Student: The target is gluconokinase from the Fusarium solani species complex.

Target sequence: MTVQTIPNKTIFVVSGPAGSGKSTVATYVSQQSVIPYLEGDDFHPPANIAKMGNGIPLTDGDRWDWLVTLRNAATEQLKSSNAVIVTCSSLRRKYRDVFRVVPYHDPTVQLCFIYLKVGEEQLQARVRARGGHYMKETMVRSQLEDLEEPAGDEVDAITFDVQRDPATVCKDVLNRVRTILH

Starting binder sequence: RSRREESIDLLFYMYDRILLSAERMWREGGTLDAVRRIMNRIEYFADFFEEFAEENPDVYDDDYDRLEDQLDELEDLYEYLEDEEEELEEALGQ

This is the structural model for those sequences.
């Protein structure tokens, strides 16, 4: 084949509930691979920030506006880099599908979800160890109730069990990222 | 891009993925899990289309007509899959 059909740009989405270590993994991989890092929470529109600050839950519509903004920022980053890593809980399939519109329209871009799998007991233990109290534990349960783990037909998602020590998880993710980029 | 255009792209993507999954199921033989996953994805599409229509009243262009046809097709597929689910449940003693 004389025309390249292999993607030459990659969006990595580090996914999982709050407390799963998304920022730790994304920071490590970004620094070690010299890949731009976008902290997904920084891309909430002002209306979302106001709702969250007043204790008002975000709707699915509110999340989609945020997700579209984040996705577009990631795509913009690919104009100056061959890869970008973003953090985004993306707990439900419909949230992950927002990102999938990119490779659906542009086959030069590939998408990889790096899903950080953590069990409820592990996540609650992590919250308690950080001085967690009832409000933080209720937040964990709410997120796990929203969670739709990547299904077997989500072939762009790679699961990493974060039961192991954080340094081992970071290194394993980095090795997979390097394999995908090479 | 408008919110409407983003919703249309997502719905078209969902439809294409559902058809690919159904085609694979037909070629390889459907398991109960495969049937149920496709049914769930159709429910997702239908719910999202309903929200889309509510958010965009009185806009009946070519994209809307295409999405409505896709929904009709998926509703027919869903009815077929309900029958397949029932038959598979009986065969498996569920």
């Amino acid at each position: 084949m004389t025309v390249q059909t292999i993607p030459n740009k990659t969006i990595f989405v580090v996914s999982g509930p709050a407390g799963s270590g998304k920022s730790t993994v994304a920071t490590y991989v970004s620094q070690q691979s010299v890949i731009p890092y976008l902290e997904g929470d920084d891309f909430h529109p002002p209306a979302n920030i106001a709702k969250m600050g007043n204790g008002i839950p975000l709707t699915d519509g509110d999340r989609w506006d945020w997700l579209v903004t984040l996705r577009n920022a990631a795509t913009e980053q690919l104009k100056s880099s061959n890869a970008v890593i973003v953090t985004c809980s993306s707990l439900r399939r419909k949230y992950r599908d927002v990102f999938r519109v990119v490779p659906y329209h542009d086959p030069t871009v590939q998408l990889c979800f790096i899903y950080l799998k953590v069990g409820e007991e592990q996540l609650q233990a992590r919250v308690r160890a950080r001085g967690g109290h009832y409000m933080k534990e209720t937040m964990v349960r709410s997120q796990l109730e929203d969670l739709e783990e990547p299904a077997g037909d989500e072939v762009d998602a790679i699961t990493f069990d974060v039961q192991r020590d954080p340094a081992t998880v970071c290194k394993d993710v980095l090795n997979r990222v390097r394999t995908i980029l090479h | 891009r408008s919110r409407r255009e983003e919703s249309i792209d997502l719905l078209f993507y969902m439809y294409d993925r559902i058809l690919l999954s159904a085609e694979r199921m037909w070629r390889e033989g459907g398991t109960l899990d495969a049937v149920r996953r496709i049914m769930n994805r159709i429910e997702y599409f239908a719910d999202f289309f309903e929200e889309f229509a509510e958010e965009n009243p009185d806009v009946y262009d070519d994209d809307y007509d295409r999405l409505e046809d896709q929904l009709d097709e998926l509703e027919d597929l869903y009815e077929y899959l309900e029958d397949e689910e029932e038959e598979l449940e009986e065969a498996l003693g569920q």

Tutor: Every structure and binding outcome here is a computed prediction, and nothing is measured.

Student: Does glutamate in place of the binder's Asp16 compromise recognition of the target?

Tutor: Yes, predicted recognition is compromised, so the starting design remains the incumbent. On the binder's first helix, either acid rests against target Tyr104 and hydrogen-bonds to it, but binder Tyr44 loses its hydrogen bond to target Glu148. The longer side chain may shift the fit, though the local contacts don't explain the drop.

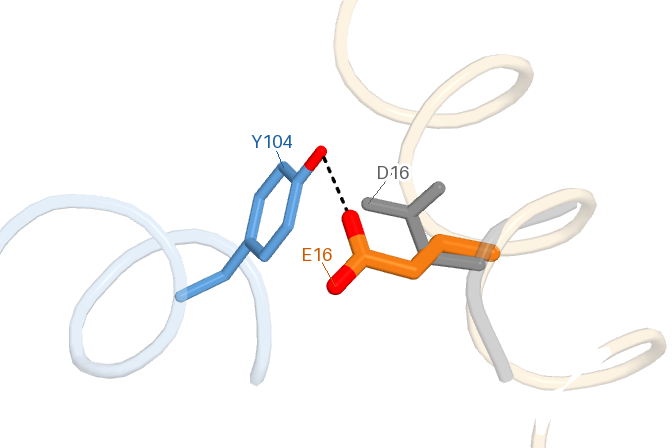
Glutamate (orange) in place of binder Asp16 (gray), with target Tyr104 in blue. Dashes in these pictures mark polar contacts in a single prediction; a bond that most other predictions lack is treated as absent in the text.

Student: Is tyrosine in place of binder Asp16 expected to enhance or reduce affinity?

Tutor: It is expected to reduce it, and the incumbent stands. The ring still lies against target Tyr104, but the hydrogen bond is gone, which suggests that aromatic contact is a poor substitute for that polar link.

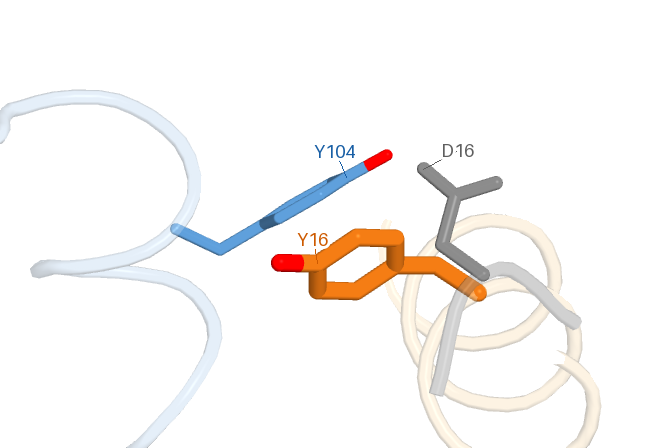
Tyrosine in place of binder Asp16, beside target Tyr104.

Student: How does isoleucine in place of binder Glu6 alter the interaction?

Tutor: The modelled interaction is greatly diminished, so Glu6 stays. This first-helix glutamate touches target Val68 and forms a salt bridge with target Arg71. Isoleucine keeps only the valine contact. A branched, nonpolar side chain probably makes a poor neighbour for the charged arginine.

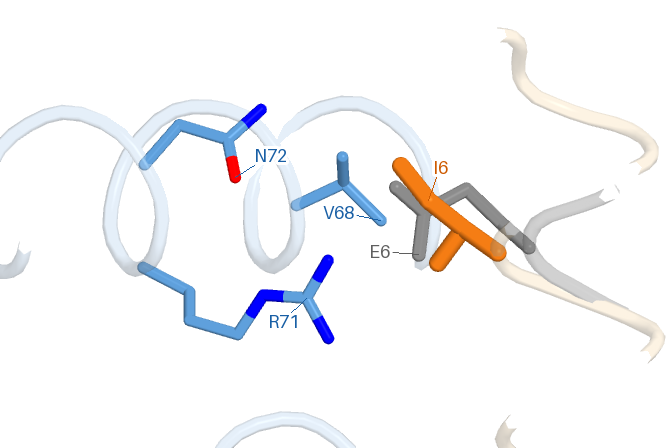
Isoleucine in place of binder Glu6, with target Val68, Arg71 and Asn72.

Student: What is the expected outcome of aspartate in place of binder Tyr13?

Tutor: Much weaker binding is predicted, and the edit is dropped. From the first helix, tyrosine lies against target Asp97, Arg100 and Tyr104. With aspartate, the binder cannot be placed reliably on the target. Losing the ring while bringing negative charge near Asp97 is a plausible cause.

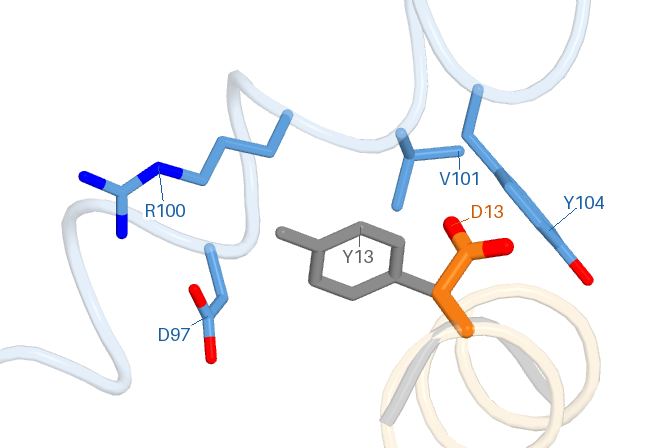
Aspartate in place of binder Tyr13, overlaid on the incumbent's pose, with target Asp97, Arg100, Val101 and Tyr104.

Student: What do alanines in place of binder Asp9 and Leu10 mean for target engagement?

Tutor: Predicted engagement is far weaker, so neither is kept. In the incumbent's first helix, Asp9 touches and hydrogen-bonds to target His105, while Leu10 nestles against target Asp97 and Val98. The variant has no trustworthy bound arrangement. Alanine is probably too small for these jobs, but the blame can't be divided between the edits.

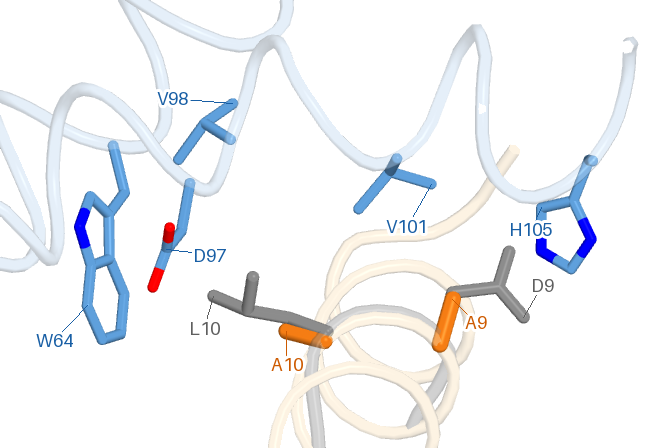
Alanines in place of binder Asp9 and Leu10, overlaid on the incumbent's pose, with target Trp64, Asp97, Val98, Val101 and His105.

Student: Would ordering aspartate in place of binder Tyr44 give me a better binder than I have now?

Tutor: Yes, a far better one by prediction, and it becomes the incumbent. On the second helix, tyrosine leans on target Lys94 and hydrogen-bonds to target Glu148. Aspartate keeps the lysine contact, and a small acid may suit that positive neighbour better than a bulky ring. The contacts don't explain so large a gain, since Glu148 is also negative and binder Arg41 loses its salt bridge to target Asp153.

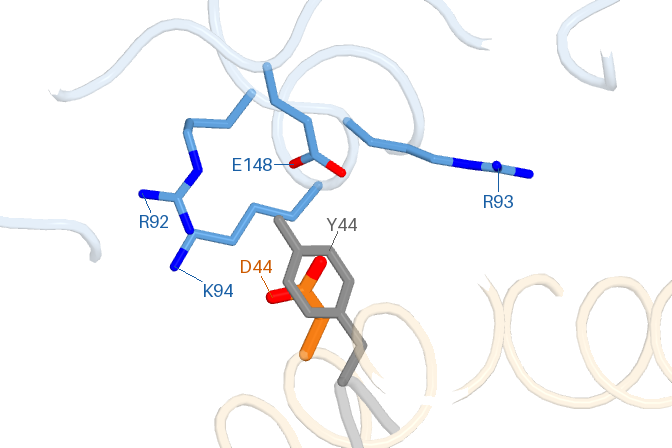
Aspartate in place of binder Tyr44, with target Arg92, Arg93, Lys94 and Glu148.

Student: Does lysine in place of binder Asn40 compromise recognition?

Tutor: No, predicted recognition improves, and Lys40 joins Asp44 in the incumbent. The second-helix asparagine has no consistent partner, while lysine sits near target Arg92 and Lys94, which ought to repel it. The benefit may be indirect: binder Asp44 now forms a salt bridge with Lys94, and target Asp153 gains a hydrogen bond from binder Ser21 and recovers its bridge to binder Arg41.

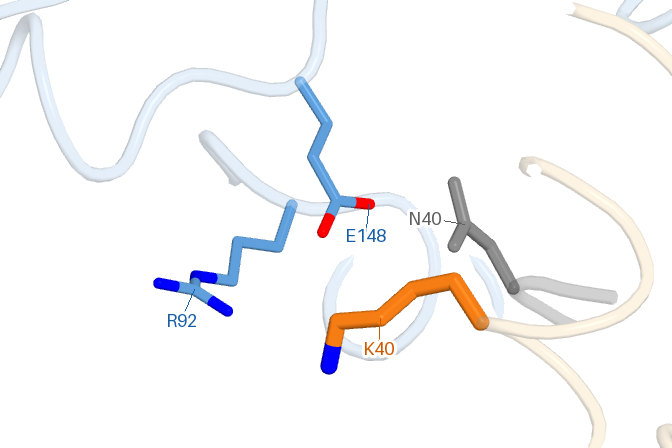
Lysine in place of binder Asn40, with target Arg92 and Glu148.

Student: Should tryptophan in place of binder Arg3, with phenylalanine in place of binder Tyr13, enhance or reduce affinity?

Tutor: The pair is expected to reduce it sharply and is set aside. On the first helix, Arg3's salt bridge to target Asp65 gives way to a hydrogen bond and a contact with target Trp64. Phenylalanine keeps tyrosine's partners, while binder Arg17 comes near the similarly charged target Arg93. The lost charge pair or the missing hydroxyl could be responsible, but neither edit is isolated.

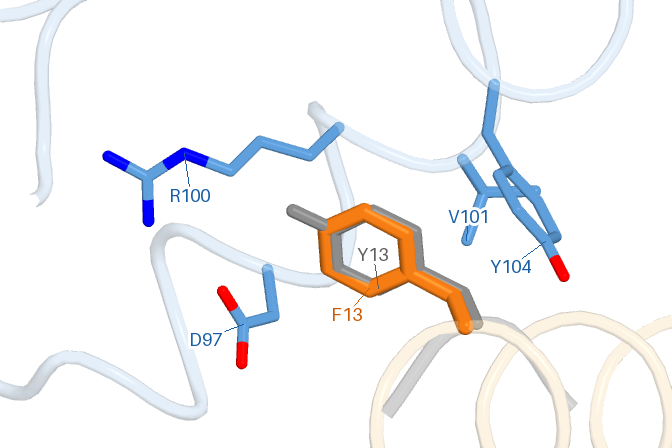
Phenylalanine in place of binder Tyr13, with target Asp97, Arg100, Val101 and Tyr104.

Student: How does arginine in place of binder Asp16 alter the interaction?

Tutor: The predicted interaction is diminished, and the incumbent holds. Arginine only grazes target Tyr104, giving up aspartate's hydrogen bond. Binder Asp9 also lets go of target His105, and binder Ser21 of target Asp153, so the long, positive side chain seems to unsettle more than its own site.

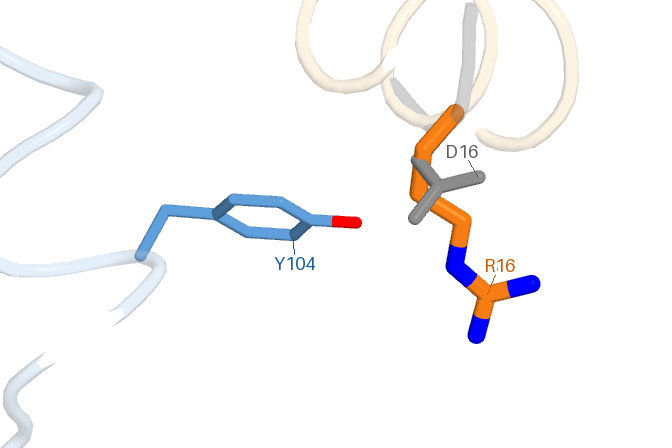
Arginine in place of binder Asp16, with target Tyr104.

Student: What binding outcome should I expect from glutamine in place of binder Tyr13?

Tutor: Binding is expected to diminish, so tyrosine stays. Glutamine still reaches target Asp97, Arg100 and Tyr104, but other contacts shift. Binder Phe12 and Met14 meet Tyr104 and Asp97 respectively, binder Glu6 and Asp16 no longer rest against target Val68 and Tyr104, and binder Arg17 nears the positive Arg100. A flexible amide may seat the helix less well than the ring.

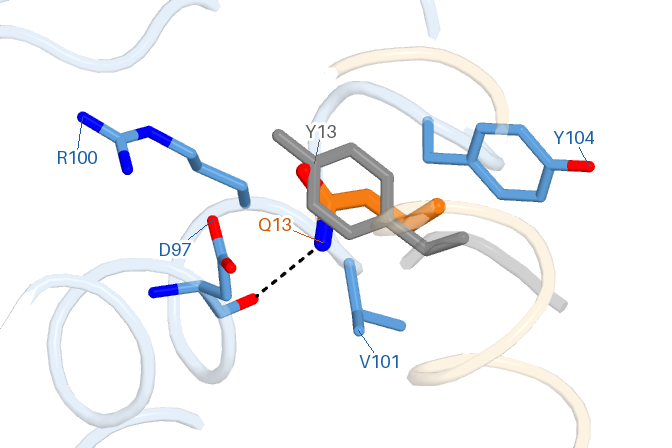
Glutamine in place of binder Tyr13, with target Asp97, Arg100, Val101 and Tyr104.

Student: What happens to engagement with glutamate in place of binder Asp16 and methionine in place of binder Phe48?

Tutor: Little change is predicted, and the incumbent is retained. Glutamate preserves the contacts with target Tyr104. On the second helix, phenylalanine touches target Trp64 and Lys94, and methionine only Trp64. Since glutamate alone is unfavorable in the starting design, methionine may be compensating, though the two backgrounds differ.

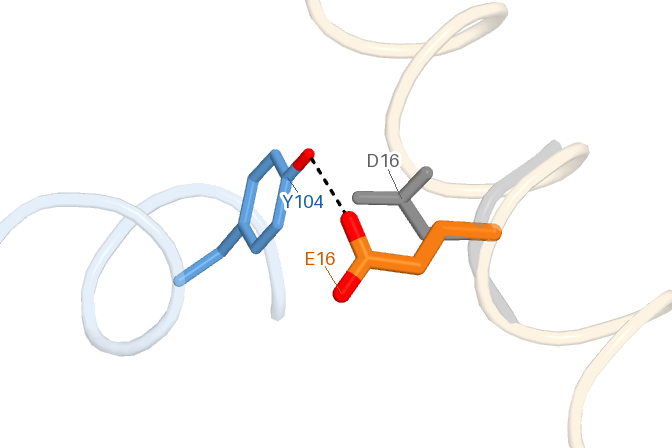
Glutamate in place of binder Asp16, beside target Tyr104.

Student: Would tryptophan in place of binder Asp44 give me a better binder?

Tutor: No, a much worse one is predicted, so Asp44 remains. Tryptophan lies against target Arg93, abandoning the contact and salt bridge with target Lys94. Binder Leu10 also loses target Val98, and binder Arg37 loses target Ala151. As with tyrosine, a large aromatic seems to suit this spot less than a small acid.

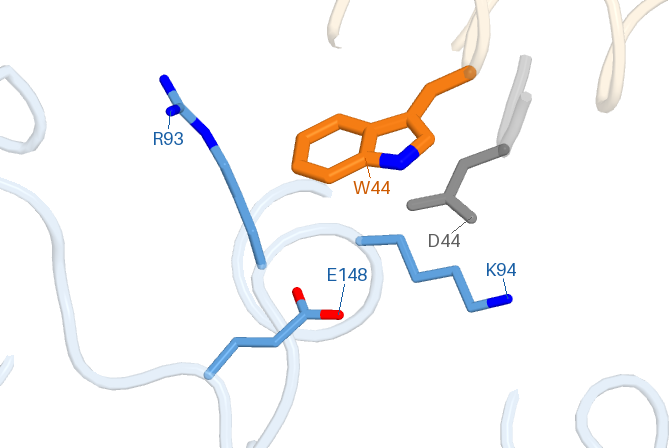
Tryptophan in place of binder Asp44, with target Arg93, Lys94 and Glu148.

Student: Does arginine in place of binder Glu6 compromise recognition?

Tutor: Yes, predicted recognition is severely compromised, and the edit is discarded. In the incumbent, glutamate touches target Trp64 and Val68 and pairs with target Arg71. Arginine retains only the valine contact and puts a positive charge beside Arg71, probably turning attraction into repulsion.

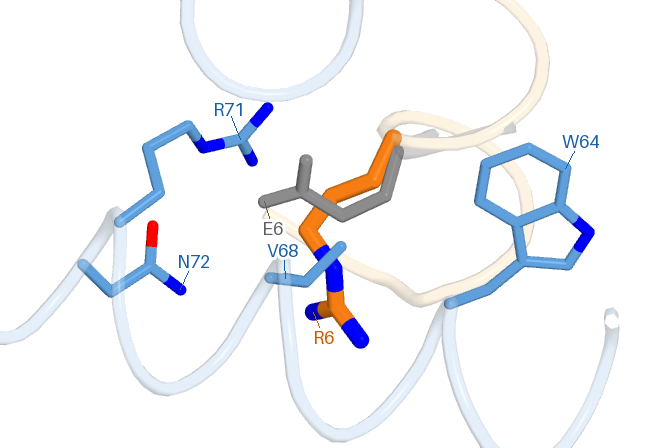
Arginine in place of binder Glu6, with target Trp64, Val68, Arg71 and Asn72.

Student: Is glutamine in place of binder Ser7 expected to enhance or reduce affinity?

Tutor: It is expected to do neither, so serine stays. This first-helix serine just brushes target Trp64, whereas glutamine is long enough to lie against it. The added contact apparently offers little net benefit.

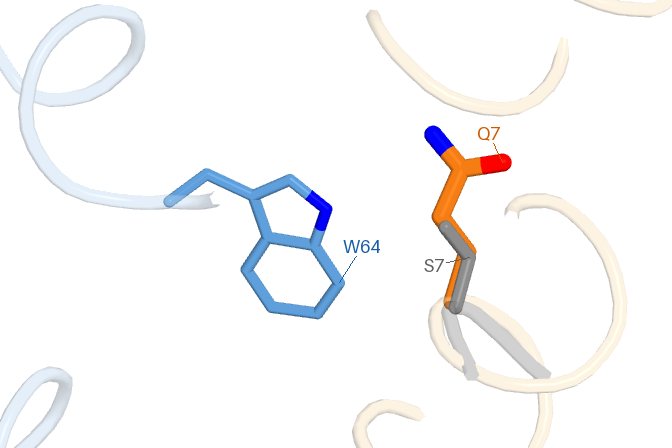
Glutamine in place of binder Ser7, beside target Trp64.

Student: How does histidine in place of binder Tyr13 alter the interaction?

Tutor: The computed interaction is greatly diminished, and the incumbent keeps tyrosine. Histidine meets the same target residues, but as with glutamine, binder Glu6 and Asp16 stop resting against target Val68 and Tyr104. Binder Arg37 loses target Ala151, while binder Arg17 hydrogen-bonds to the backbone of target Asp153 and approaches the positive target Arg93. The smaller, more polar ring may change how the binder sits.

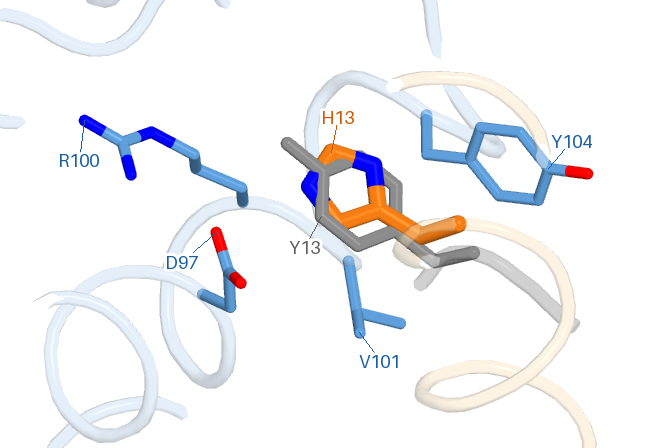
Histidine in place of binder Tyr13, with target Asp97, Arg100, Val101 and Tyr104.

Student: What is the expected outcome of asparagine in place of binder Arg17 and isoleucine in place of binder Phe48?

Tutor: Improved binding is predicted, and both edits enter the incumbent. On the first helix, Arg17 has no lasting target contact, whereas asparagine hydrogen-bonds to target Arg93. Isoleucine keeps target Trp64 but loses target Lys94, and binder Met14 settles against target Asp97. A neutral amide plausibly suits Arg93 better than another positive charge, but neither edit can be credited alone.

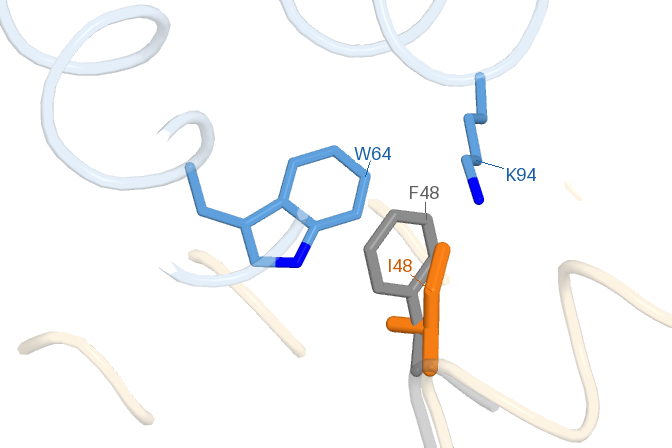
Isoleucine in place of binder Phe48, with target Trp64 and Lys94.

Student: What does glutamine in place of binder Glu6 mean for engagement?

Tutor: Predicted engagement is about the same, and Glu6 is retained. Glutamine keeps the contact with target Val68 but lacks the salt bridge to target Arg71. Set beside isoleucine and arginine, this suggests that a polar side chain of glutamate's shape matters more than the negative charge.

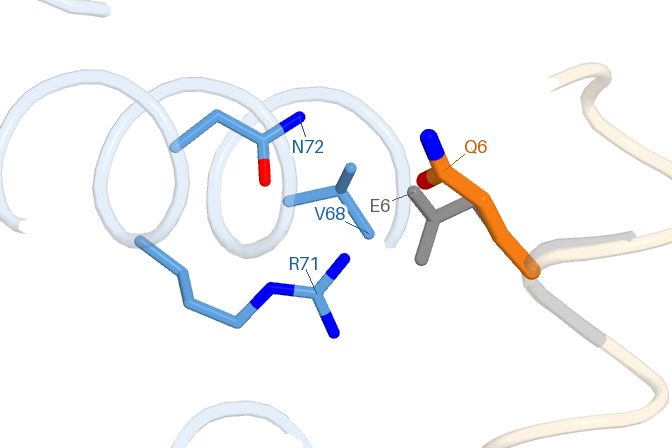
Glutamine in place of binder Glu6, with target Val68, Arg71 and Asn72.

Student: Which design comes out best overall?

Tutor: The one with asparagine in place of Arg17, lysine in place of Asn40, aspartate in place of Tyr44 and isoleucine in place of Phe48. It is predicted to bind far better than the start, with a confidently modelled interface.

Its sequence is: RSRREESIDLLFYMYDNILLSAERMWREGGTLDAVRRIMKRIEDFADIFEEFAEENPDVYDDDYDRLEDQLDELEDLYEYLEDEEEELEEALGQ

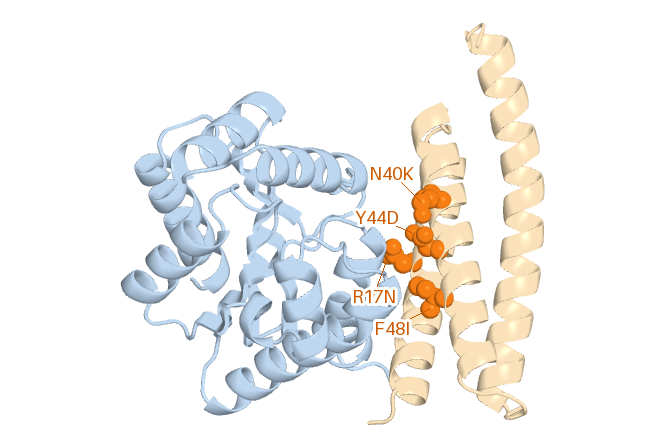
The whole final complex, with the target pale blue, the binder pale orange and the side chains that differ from the start as orange spheres.

Student: So what does this target want from a binder?

Tutor: On the binder's first helix, the predictions favor Tyr13 against target Asp97, Arg100 and Tyr104, and the short, hydrogen-bonding Asp16 beside Tyr104. Position 6 suits glutamate or glutamine near target Val68 and Arg71. Binder Arg3, Asp9 and Leu10, edited only in pairs, supply a salt bridge to target Asp65, a hydrogen bond to target His105 and nonpolar contact with target Val98 and Val101.

On the second helix, they favor a small acid at 44 beside target Lys94, and lysine at 40, perhaps indirectly. Nonpolar isoleucine at 48, against target Trp64, is favored jointly with neutral asparagine at first-helix position 17, facing target Arg93.

They argue against bulky aromatics at 44, isoleucine or arginine at 6, lone swaps to larger residues at 16, and aspartate, glutamine or histidine at 13, even when the replacement touches the same target residues.